User: One tryptophan stands out on this target: a broad aromatic side chain in a strand, with both greasy and polar neighbours. The target is a DUF2917 domain-containing protein from Deltaproteobacteria bacterium ADurb.Bin510, perhaps just one domain of it. The binder is a nanobody. How do the two meet at the start?
Target sequence: MPEIELKRNQVLRLKPGRYQVHSGCLWLTVRGQDLILEAGASCRLKGPVLAQALSATRLSLRPAPGGLRRLSLRVG
Starting nanobody sequence: QVQLVESGGGLVQAGGSLRLSCAASGSTFSSYRIGWYRQAPGKERELVAAISSRGNVTYYADSVKGRFTISRDNAKNTVYLQMNSLKPEDTAVYYCAALSYYTTQLYWGQGTQVTVSS

Backbone model:
């Protein structure tokens, strides 16, 4: 299970995929759209998204499960 | 590039208030998420409050919730941090920083000192 660890204030561009936040706090930004994810939250990213870890954050990229509805920001 | 200048710092007694300003010049201020950070001597720079480019999403560190308010005026290219009920633990250099959708780099101001005496 690939787990991604981010240091506080770390900024990166997340690739498309389904993400689950295990601990910490993550701010996702795309033009005019912002979403804050805390531990236990998940999202599906359709395109690359700017992300900042607001605290030390652990998240994982998961395979897209069949039948799940889209719950995340759309990125052009 | 965006250039940021902080102002409004100073010496204040515990329980008092200050309002910090972050004035931006250069490129498209309205496309940046702006954060206020602070750094006390010997400590890491920590995010205190942040506001989305449109101003509709805000974040506050637990240590300042209910006491600090971030706001922005995109017509004036300025972000504010209203700091109420100040404590000695709030003593630090306060920096504003800009983050855009198109970069992974934060652009920093030079900072303004806030000192809260007991």
């Amino acid at each position: 299970m690939p787990e991604i660890e981010l240091k506080r204030n770390q900024v990166l561009r997340l690739k498309p995929g389904r993400y689950q936040v295990h601990s910490g706090c993550l701010w996702l930004t795309v033009r005019g759209q912002d979403l804050i994810l805390e531990a236990g939250a998940s999202c599906r990213l359709k395109g690359p998204v700017l992300a900042q870890a607001l605290s030390a954050t652990r998240l994982s990229l998961r395979p897209a499960p069949g039948g799940l509805r889209r719950l995340s920001l759309r990125v052009g | 590039q965006v250039q940021l200048v902080e102002s409004g710092g100073g010496l204040v007694q515990a329980g008092g208030s200050l309002r910090l300003s972050c004035a931006a010049s250069g490129s498209t201020f309205s496309s940046y998420r702006i954060g206020w950070y602070r750094q006390a001597p010997g400590k890491e720079r920590e995010l205190v409050a942040a506001i989305s480019s449109r101003g509709n999403v805000t974040y506050y560190a637990d240590s300042v919730k209910g006491r600090f308010t971030i706001s922005r005026d995109n017509a004036k290219n300025t972000v504010y941090l209203q700091m109420n009920s100040l404590k000695p633990e709030d003593t630090a250099v306060y920096y504003c920083a800009a983050l855009s959708y198109y970069t992974t780099q934060l652009y920093w101001g030079q900072g303004t000192q806030v000192t809260v005496s007991s």

Model: Nothing here comes from the bench: the structures and every effect on binding are model predictions. Residues are counted straight along each chain, not by an antibody numbering scheme.

The tryptophan is the target's W27. In the starting model, the binder's R33 (CDR1) and A50, V57 and Y59 (CDR2) pack on it. CDR3 covers another patch, with L99 against the target's V11 and L50, Y101 on T29, and T104 on V11 and L12. At the edges, the binder's E44 forms a salt bridge with the target's R8, and R54 hydrogen-bonds to the backbone of G32.

User: Take L106Y first, near the end of CDR3. Would that variant bind the target better or worse than the starting design?

Model: Better than the starting design, by prediction, so Y106 is carried forward. L106 has only a slight contact with the target's Q52. Y106 hydrogen-bonds to Q52 and to the backbone of N9, and packs on N9 and V11. A likely reason is that tyrosine is both aromatic and polar, which suits a spot with greasy and polar neighbours.

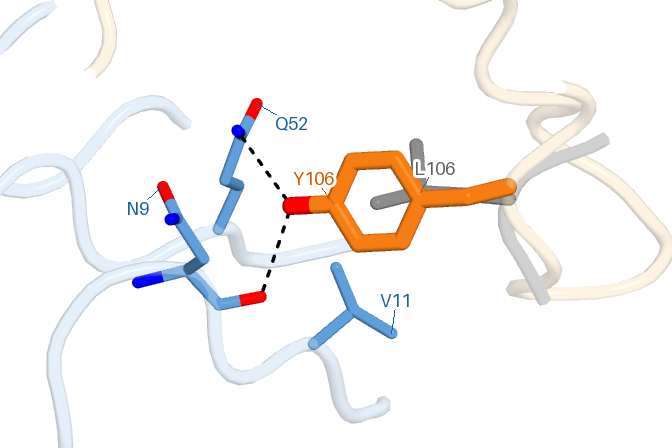
L106Y in close-up, with the old binder side chain gray, the new one orange and the target's N9, V11 and Q52 blue. Only one of the repeated predictions is pictured each time, with dashes for its possible hydrogen bonds; the text follows the consensus of the predictions, so the two can differ.

User: Now two mutations together: R33K in CDR1 and T58I in CDR2. Relative to the incumbent, would they be expected to raise or lower binding?

Model: Raise it, most likely, and both are carried forward. The contacts say little about why. K33 keeps what R33 has: packing on the target's W27 and hydrogen bonds to T29 and Q52. At 58, threonine lightly touches W27 and I36, while isoleucine touches only I36. Elsewhere, Y101 and T104 of the binder stop packing on L50. The predicted gain belongs to the pair, and neither mutation can claim it alone.

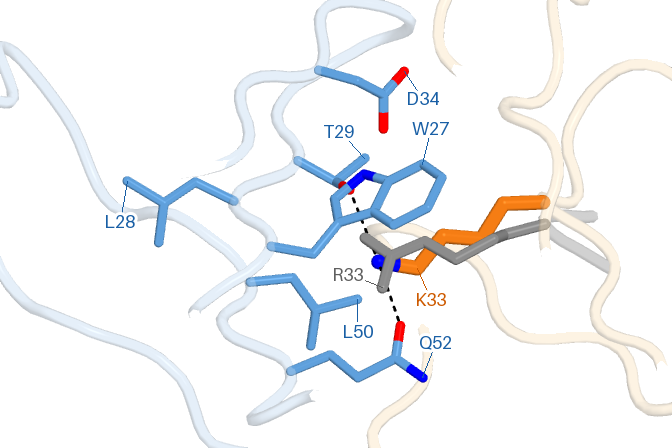
R33K in close-up, with the target's W27, L28, T29, D34, L50 and Q52.

User: Another pair: Y59L in CDR2 and T103R in CDR3. Does this improve binding to the target?

Model: No, it's predicted to be roughly neutral, so the incumbent keeps Y59 and T103. Y59 packs on the target's W27 and L54; L59 packs on both and on I36 as well. At 103, threonine and arginine alike only graze R13 and L50. Other contacts shift: T104 gains packing on R13 and L50, while S52 loses D34, L99 loses L50 and Y106 loses its hydrogen bond to Q52. Leucine probably copes at 59 because the surface there is largely hydrophobic.

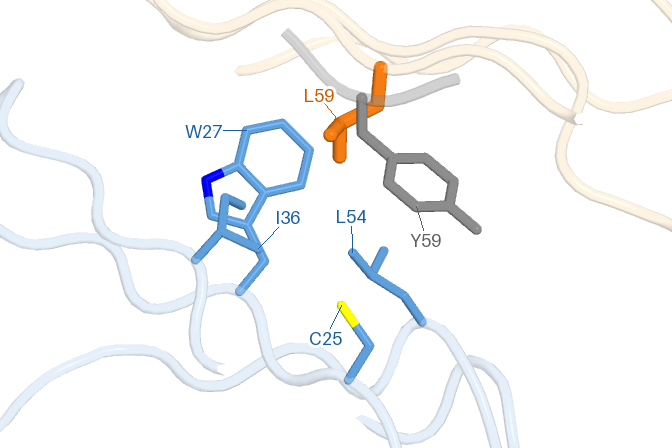
Y59L in close-up, with the target's C25, W27, I36 and L54.

User: What about Y101V, in the middle of CDR3? Would that variant bind better or worse than the incumbent?

Model: Worse than the incumbent, according to the model, so Y101 stays. The tyrosine packs on the target's V30 and R31, and its side chain hydrogen-bonds to the backbone of P48. Valine packs on T29 and L50 instead and loses the P48 bond. The binder's own backbone at 101 still hydrogen-bonds to R13 in both. Valine is smaller and has no polar group, which probably accounts for the loss.

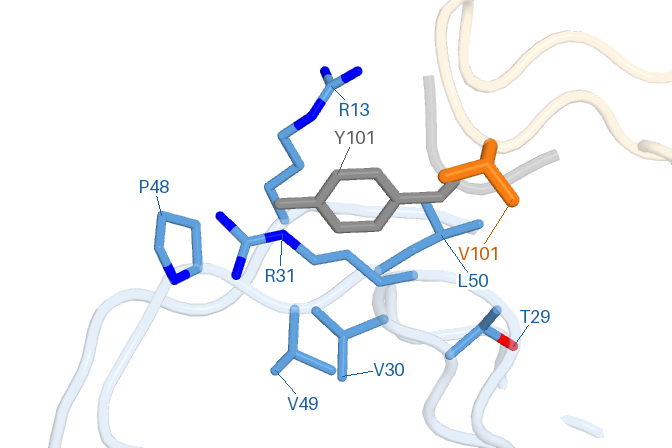
Y101V in close-up, with the target's R13, T29, V30, R31, P48, V49 and L50.

User: Next, S100Q and Y106S, both in CDR3. Would the pair be expected to raise or lower binding to the target?

Model: Lower it, most likely, and by a large margin; neither is kept. S106 retains a hydrogen bond to the target's N9 but loses Y106's packing on V11 and its bond to Q52. Position 100 moves from a light touch on L50 to one on Q52. The whole modelled pose also shifts: the binder's E44 loses its salt bridge with R8, and R45 ends up near R8, like charge facing like. Serine is much smaller than tyrosine, which may contribute, but the two mutations can't be separated here.

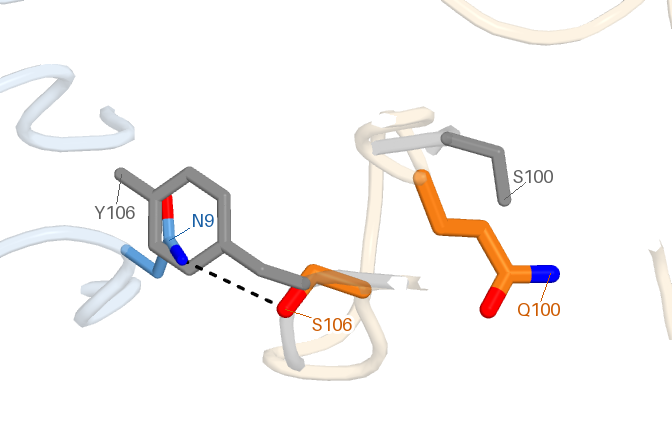
Y106S and S100Q in close-up, with the old binder laid onto the new pose and the target's N9 drawn.

User: Back to CDR2 with Y59V on its own. Does it improve binding?

Model: No, it's predicted to be about neutral, and Y59 remains in the incumbent. Y59 packs on the target's W27 and L54, while V59 packs on W27 and I36. One hydrophobic contact replaces another, which may be why a smaller greasy side chain does about as well here.

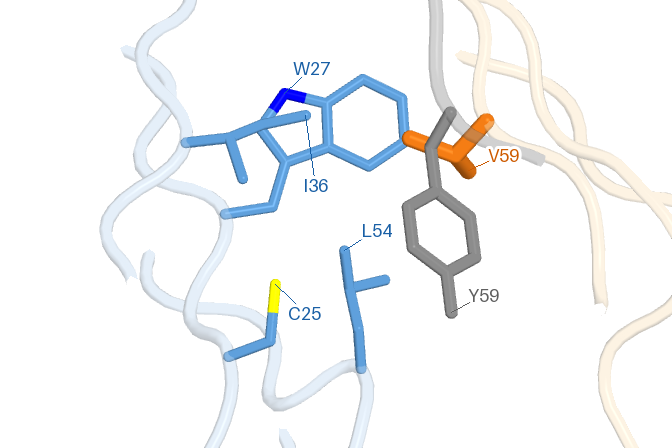
Y59V in close-up, with the target's C25, W27, I36 and L54.

User: And S53P, also in CDR2? Would that variant bind better or worse than the incumbent?

Model: Worse than the incumbent, the model suggests, so S53 stays. The direct contacts are slight either way: serine brushes the target's G32 and D34, proline only D34. Elsewhere, the binder's K33 loses its hydrogen bond to T29. These small changes don't clearly explain the predicted drop.

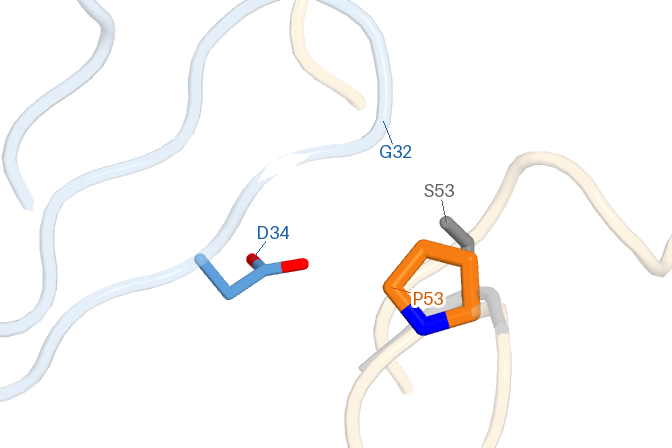
S53P in close-up, with the target's G32 and D34.

User: Position 106 again, this time with a charge: Y106R. Would it be expected to raise or lower binding?

Model: Lower it, most likely, and by a lot; Y106 is retained. R106 keeps the hydrogen bond to the backbone of the target's N9, but loses the packing on V11 and the bond to Q52. Nearby, Y101 turns to D34 and its backbone loses R13, while L99 no longer packs on L50. Arginine is charged and not aromatic, so it is probably a poor partner for V11.

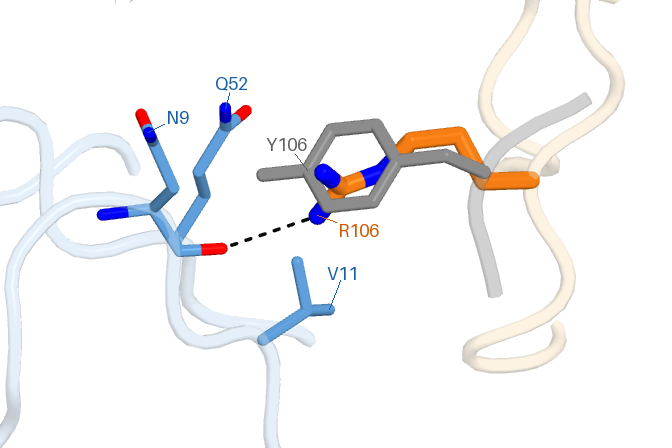
Y106R in close-up, with the target's N9, V11 and Q52.

User: Now K33R in CDR1 with Y101S in CDR3. Does the pair improve binding to the target?

Model: No, it makes predicted binding far worse, and neither mutation is adopted. R33 keeps all of K33's contacts: packing on the target's W27 and hydrogen bonds to T29 and Q52. S101 keeps almost nothing, with only a faint touch on R13 and L50 where Y101 has packing and hydrogen bonds. The loss of a large aromatic side chain is the likelier culprit, though the pair doesn't prove it.

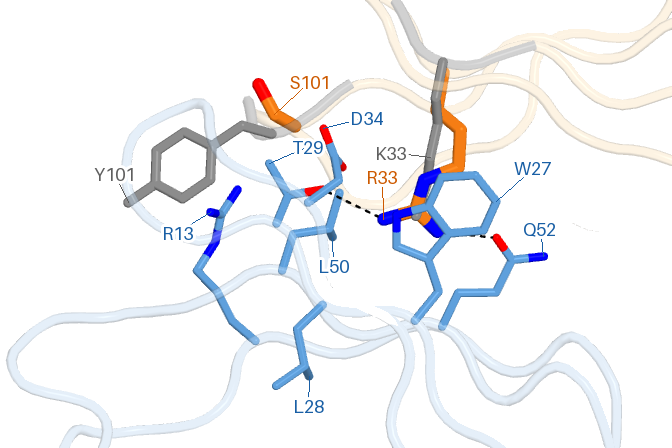
K33R and Y101S in close-up, with the target's R13, W27, L28, T29, D34, L50 and Q52.

User: L99M is a modest-looking swap in CDR3. Would that variant bind better or worse than the incumbent?

Model: Far worse than the incumbent, by prediction, so L99 stays. L99 packs on the target's V11, L50 and Q52; M99 keeps V11 and Q52 but loses L50. Around it, Y101 gains contacts with D34 while losing its backbone hydrogen bond to R13 and its packing on V30, and K33 loses T29. Both side chains are hydrophobic and similar in size, so the contacts don't fully explain so large a drop.

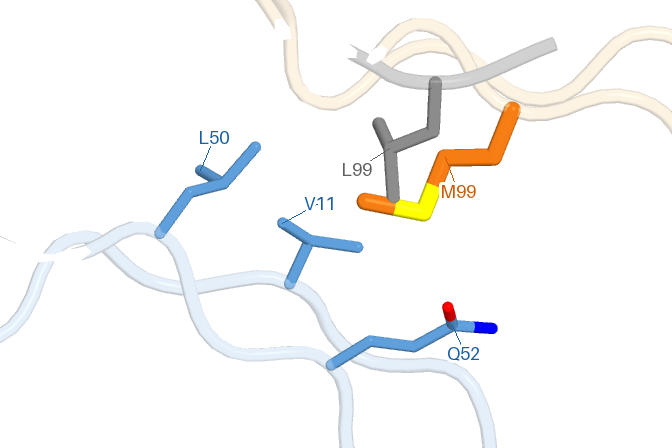
L99M in close-up, with the target's V11, L50 and Q52.

User: Y101K puts a lysine in the middle of CDR3. Would it be expected to raise or lower binding?

Model: Lower it, most likely, and strongly; Y101 is kept. K101 merely grazes the target's T29, G32 and L50. Gone are the tyrosine's packing on V30 and R31, its hydrogen bond to the P48 backbone, and the bond from the binder's own backbone to R13. Lysine is long but not aromatic, so it probably can't replace the ring's packing.

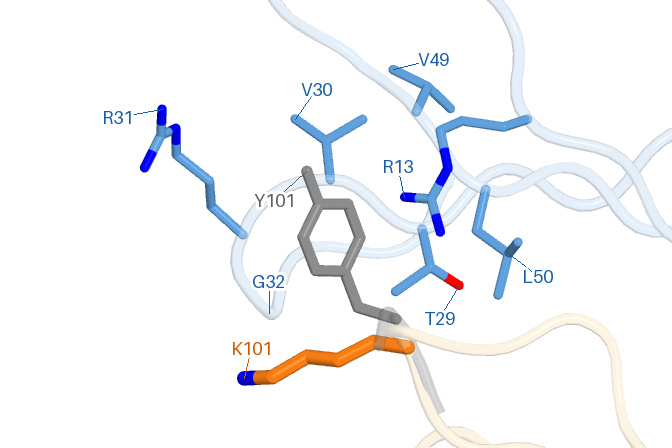
Y101K in close-up, with the target's R13, T29, V30, R31, G32, V49 and L50.

User: In CDR2, S52R places a positive charge near the target's acidic D34. Does it improve binding?

Model: No, it makes predicted binding worse, despite some attractive new contacts, so S52 remains. S52 simply packs on D34. R52 forms a salt bridge with D34, hydrogen-bonds to the backbone of G32, and packs on G32 and Q33. Meanwhile R54 loses its own bond to G32, K33 loses Q52, and V57 no longer packs on W27. Arginine is much larger than serine, so it may gain its contacts at its neighbours' expense.

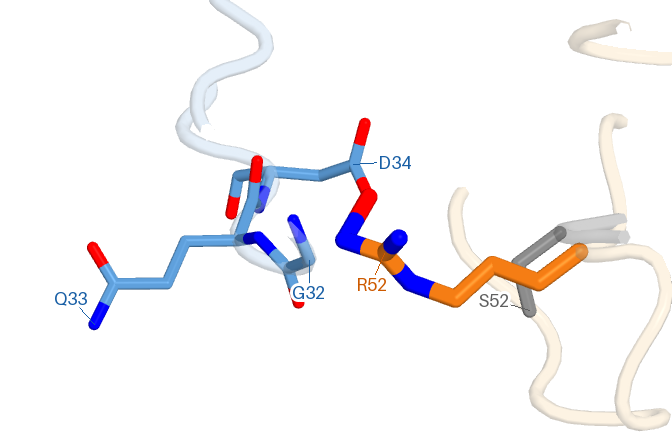
S52R in close-up, with the old binder laid onto the new pose and the target's G32, Q33 and D34 drawn.

User: What of Y106K in CDR3? Would that variant bind better or worse than the incumbent?

Model: Far worse than the incumbent, the model predicts, and Y106 holds its place. K106 keeps the hydrogen bond to the backbone of the target's N9, but not the packing on V11 or the bond to Q52. Y101 again shifts towards D34, and its backbone loses R13. As with arginine, a charged, non-aromatic side chain probably suits V11 poorly.

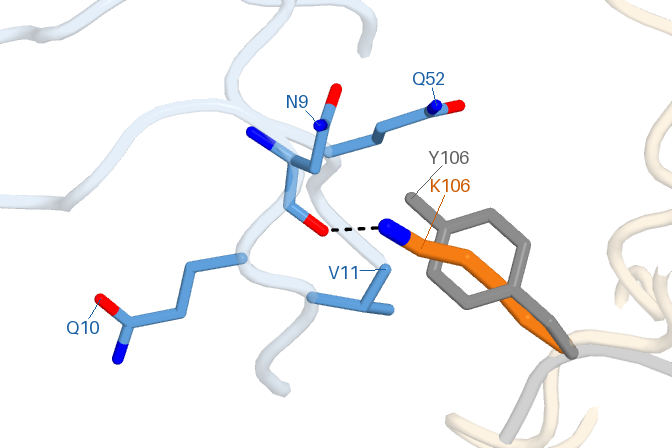
Y106K in close-up, with the target's N9, Q10, V11 and Q52.

User: A50W swaps a very small CDR2 side chain for a very large one. Would it be expected to raise or lower binding?

Model: Raise it, most likely, so W50 joins the incumbent. A50 packs on the target's W27; W50 packs on W27 and Q52. Nearby, S52 now packs on W27 too, and Y37 trades its hydrogen bond to Q52 for packing and a hydrogen bond at N9. K33's bond to T29 and L99's packing on L50 are lost. The larger aromatic surface set against W27 probably outweighs those losses.

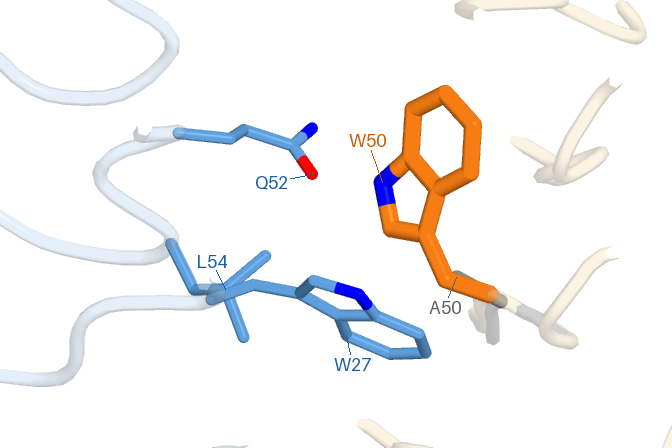
A50W in close-up, with the target's W27, Q52 and L54.

User: Now T103S and Q105E, both late in CDR3. Does the pair improve binding to the target?

Model: No, it's predicted to be roughly neutral, and the incumbent is unchanged. Threonine and serine at 103 both make only faint contact with the target's R13 and L50, and position 105 has no lasting contact before or after. Y101 loses its packing on R31. With so little contact at either site, a small effect is unsurprising.

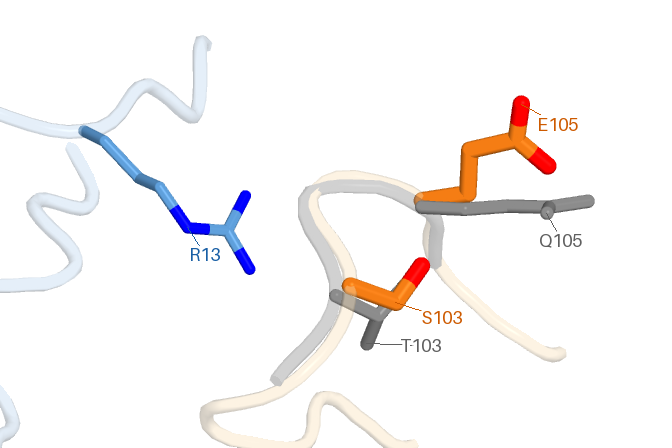
T103S and Q105E in close-up, with the target's R13.

User: Next, S52L in CDR2 together with L99D in CDR3. Would that variant bind better or worse than the incumbent?

Model: Far worse than the incumbent, by prediction, so S52 and L99 stay. In the incumbent, S52 packs on the target's W27 and D34, and L99 on V11 and Q52. For the double variant the model doesn't settle on a trustworthy arrangement, so its new contacts can't be read. A negative charge in place of leucine beside V11 is a plausible problem, but the blame can't be divided between the two.

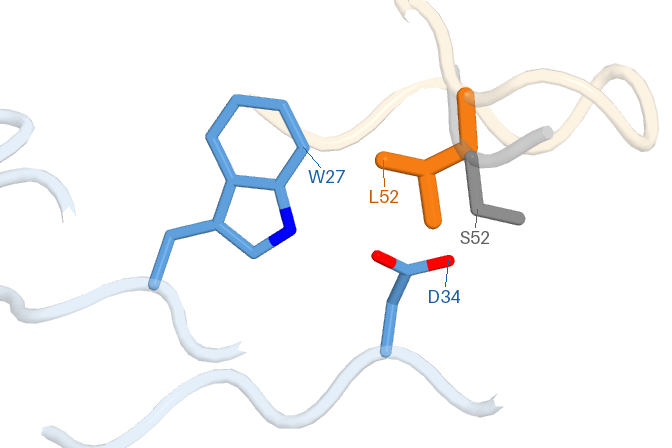
S52L in close-up, with the target's W27 and D34.

User: Y106Q swaps the tyrosine for something polar but uncharged. Would it be expected to raise or lower binding?

Model: Lower it, most likely, and by a wide margin; Y106 stays. Q106 still packs on the target's V11, but loses the packing on N9 and the hydrogen bonds to Q52 and the N9 backbone. Y101 also shifts, gaining G32 and D34 while losing V30, R31 and its backbone bond to R13. Glutamine is polar but has no aromatic ring, which probably leaves it short of what tyrosine offers.

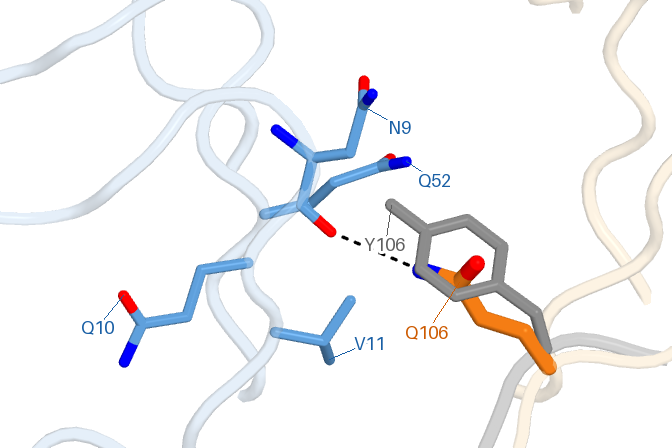
Y106Q in close-up, with the target's N9, Q10, V11 and Q52.

User: And T103S alone? Does it improve binding to the target?

Model: No, it's predicted to be roughly neutral, so T103 stays. Both side chains are small and polar, and both only skim the target's R13 and L50, which probably explains why little changes.

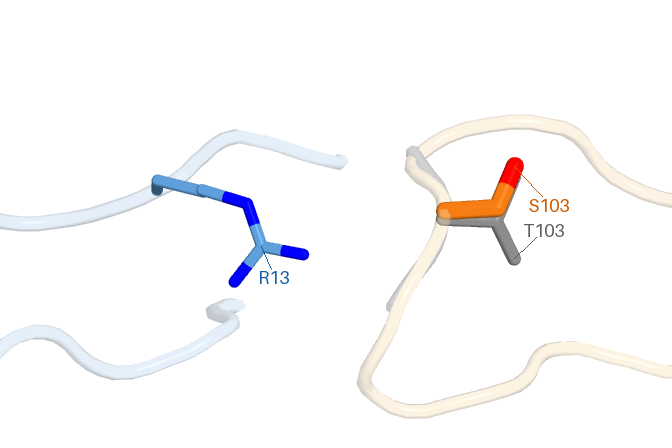
T103S in close-up, with the target's R13.

User: Where does that leave the design?

Model: The overall best is the incumbent, the starting nanobody with R33K, A50W, T58I and L106Y. It is predicted to bind far better than the starting design, and its modelled interface is confident.
Final nanobody sequence: QVQLVESGGGLVQAGGSLRLSCAASGSTFSSYKIGWYRQAPGKERELVAWISSRGNVIYYADSVKGRFTISRDNAKNTVYLQMNSLKPEDTAVYYCAALSYYTTQYYWGQGTQVTVSS

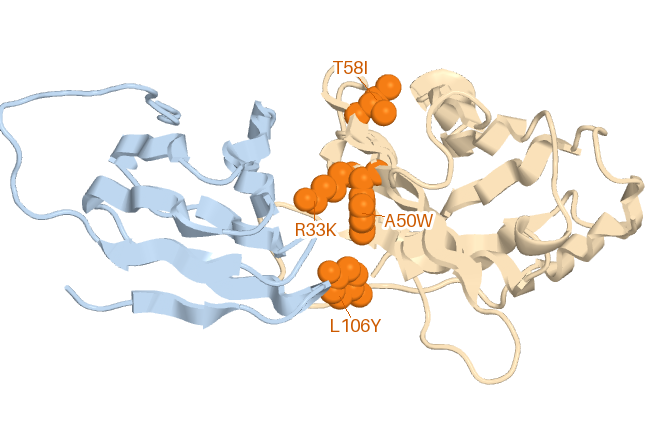
The whole final complex, with the target pale blue, the binder pale orange, and the side chains that differ from the start as orange spheres.

User: So what does this target want from a binder?

Model: The predictions favor aromatic side chains at three binder positions. At 106, tyrosine combines packing on the target's N9 and V11 with hydrogen bonds to Q52 and the N9 backbone. Leucine, arginine, lysine and glutamine are all predicted to be weaker there, as is serine when paired with S100Q. At 101, tyrosine reaches T29, V30, R31 and the P48 backbone; valine and lysine fall short, and so does serine when paired with K33R. At 50, tryptophan is favored over alanine against W27.

Position 99 favors leucine, facing V11 and Q52. Even methionine is predicted to cost a lot, for reasons the contacts leave partly open. At 52, small serine is favored over arginine; leucine was tried only alongside L99D, so its own effect is unknown. Proline at 53 is best avoided, though the reason is unclear.

Some positions are forgiving. At 59, valine does about as well as tyrosine, and leucine seems to as well, though it was tried only with T103R. Serine at 103 changes little. Lysine at 33 and isoleucine at 58 are favored as a pair, with their separate shares unknown.

Above all, avoid giving up the ring at 106 or 101 for a charged side chain, and don't count a new salt bridge as a gain until you see what its neighbours lose. Other contacts, such as E44 with the target's R8 and R54 with G32, persist in the final model, but no mutation tests them here, so keeping them is a cautious choice and not a demonstrated need.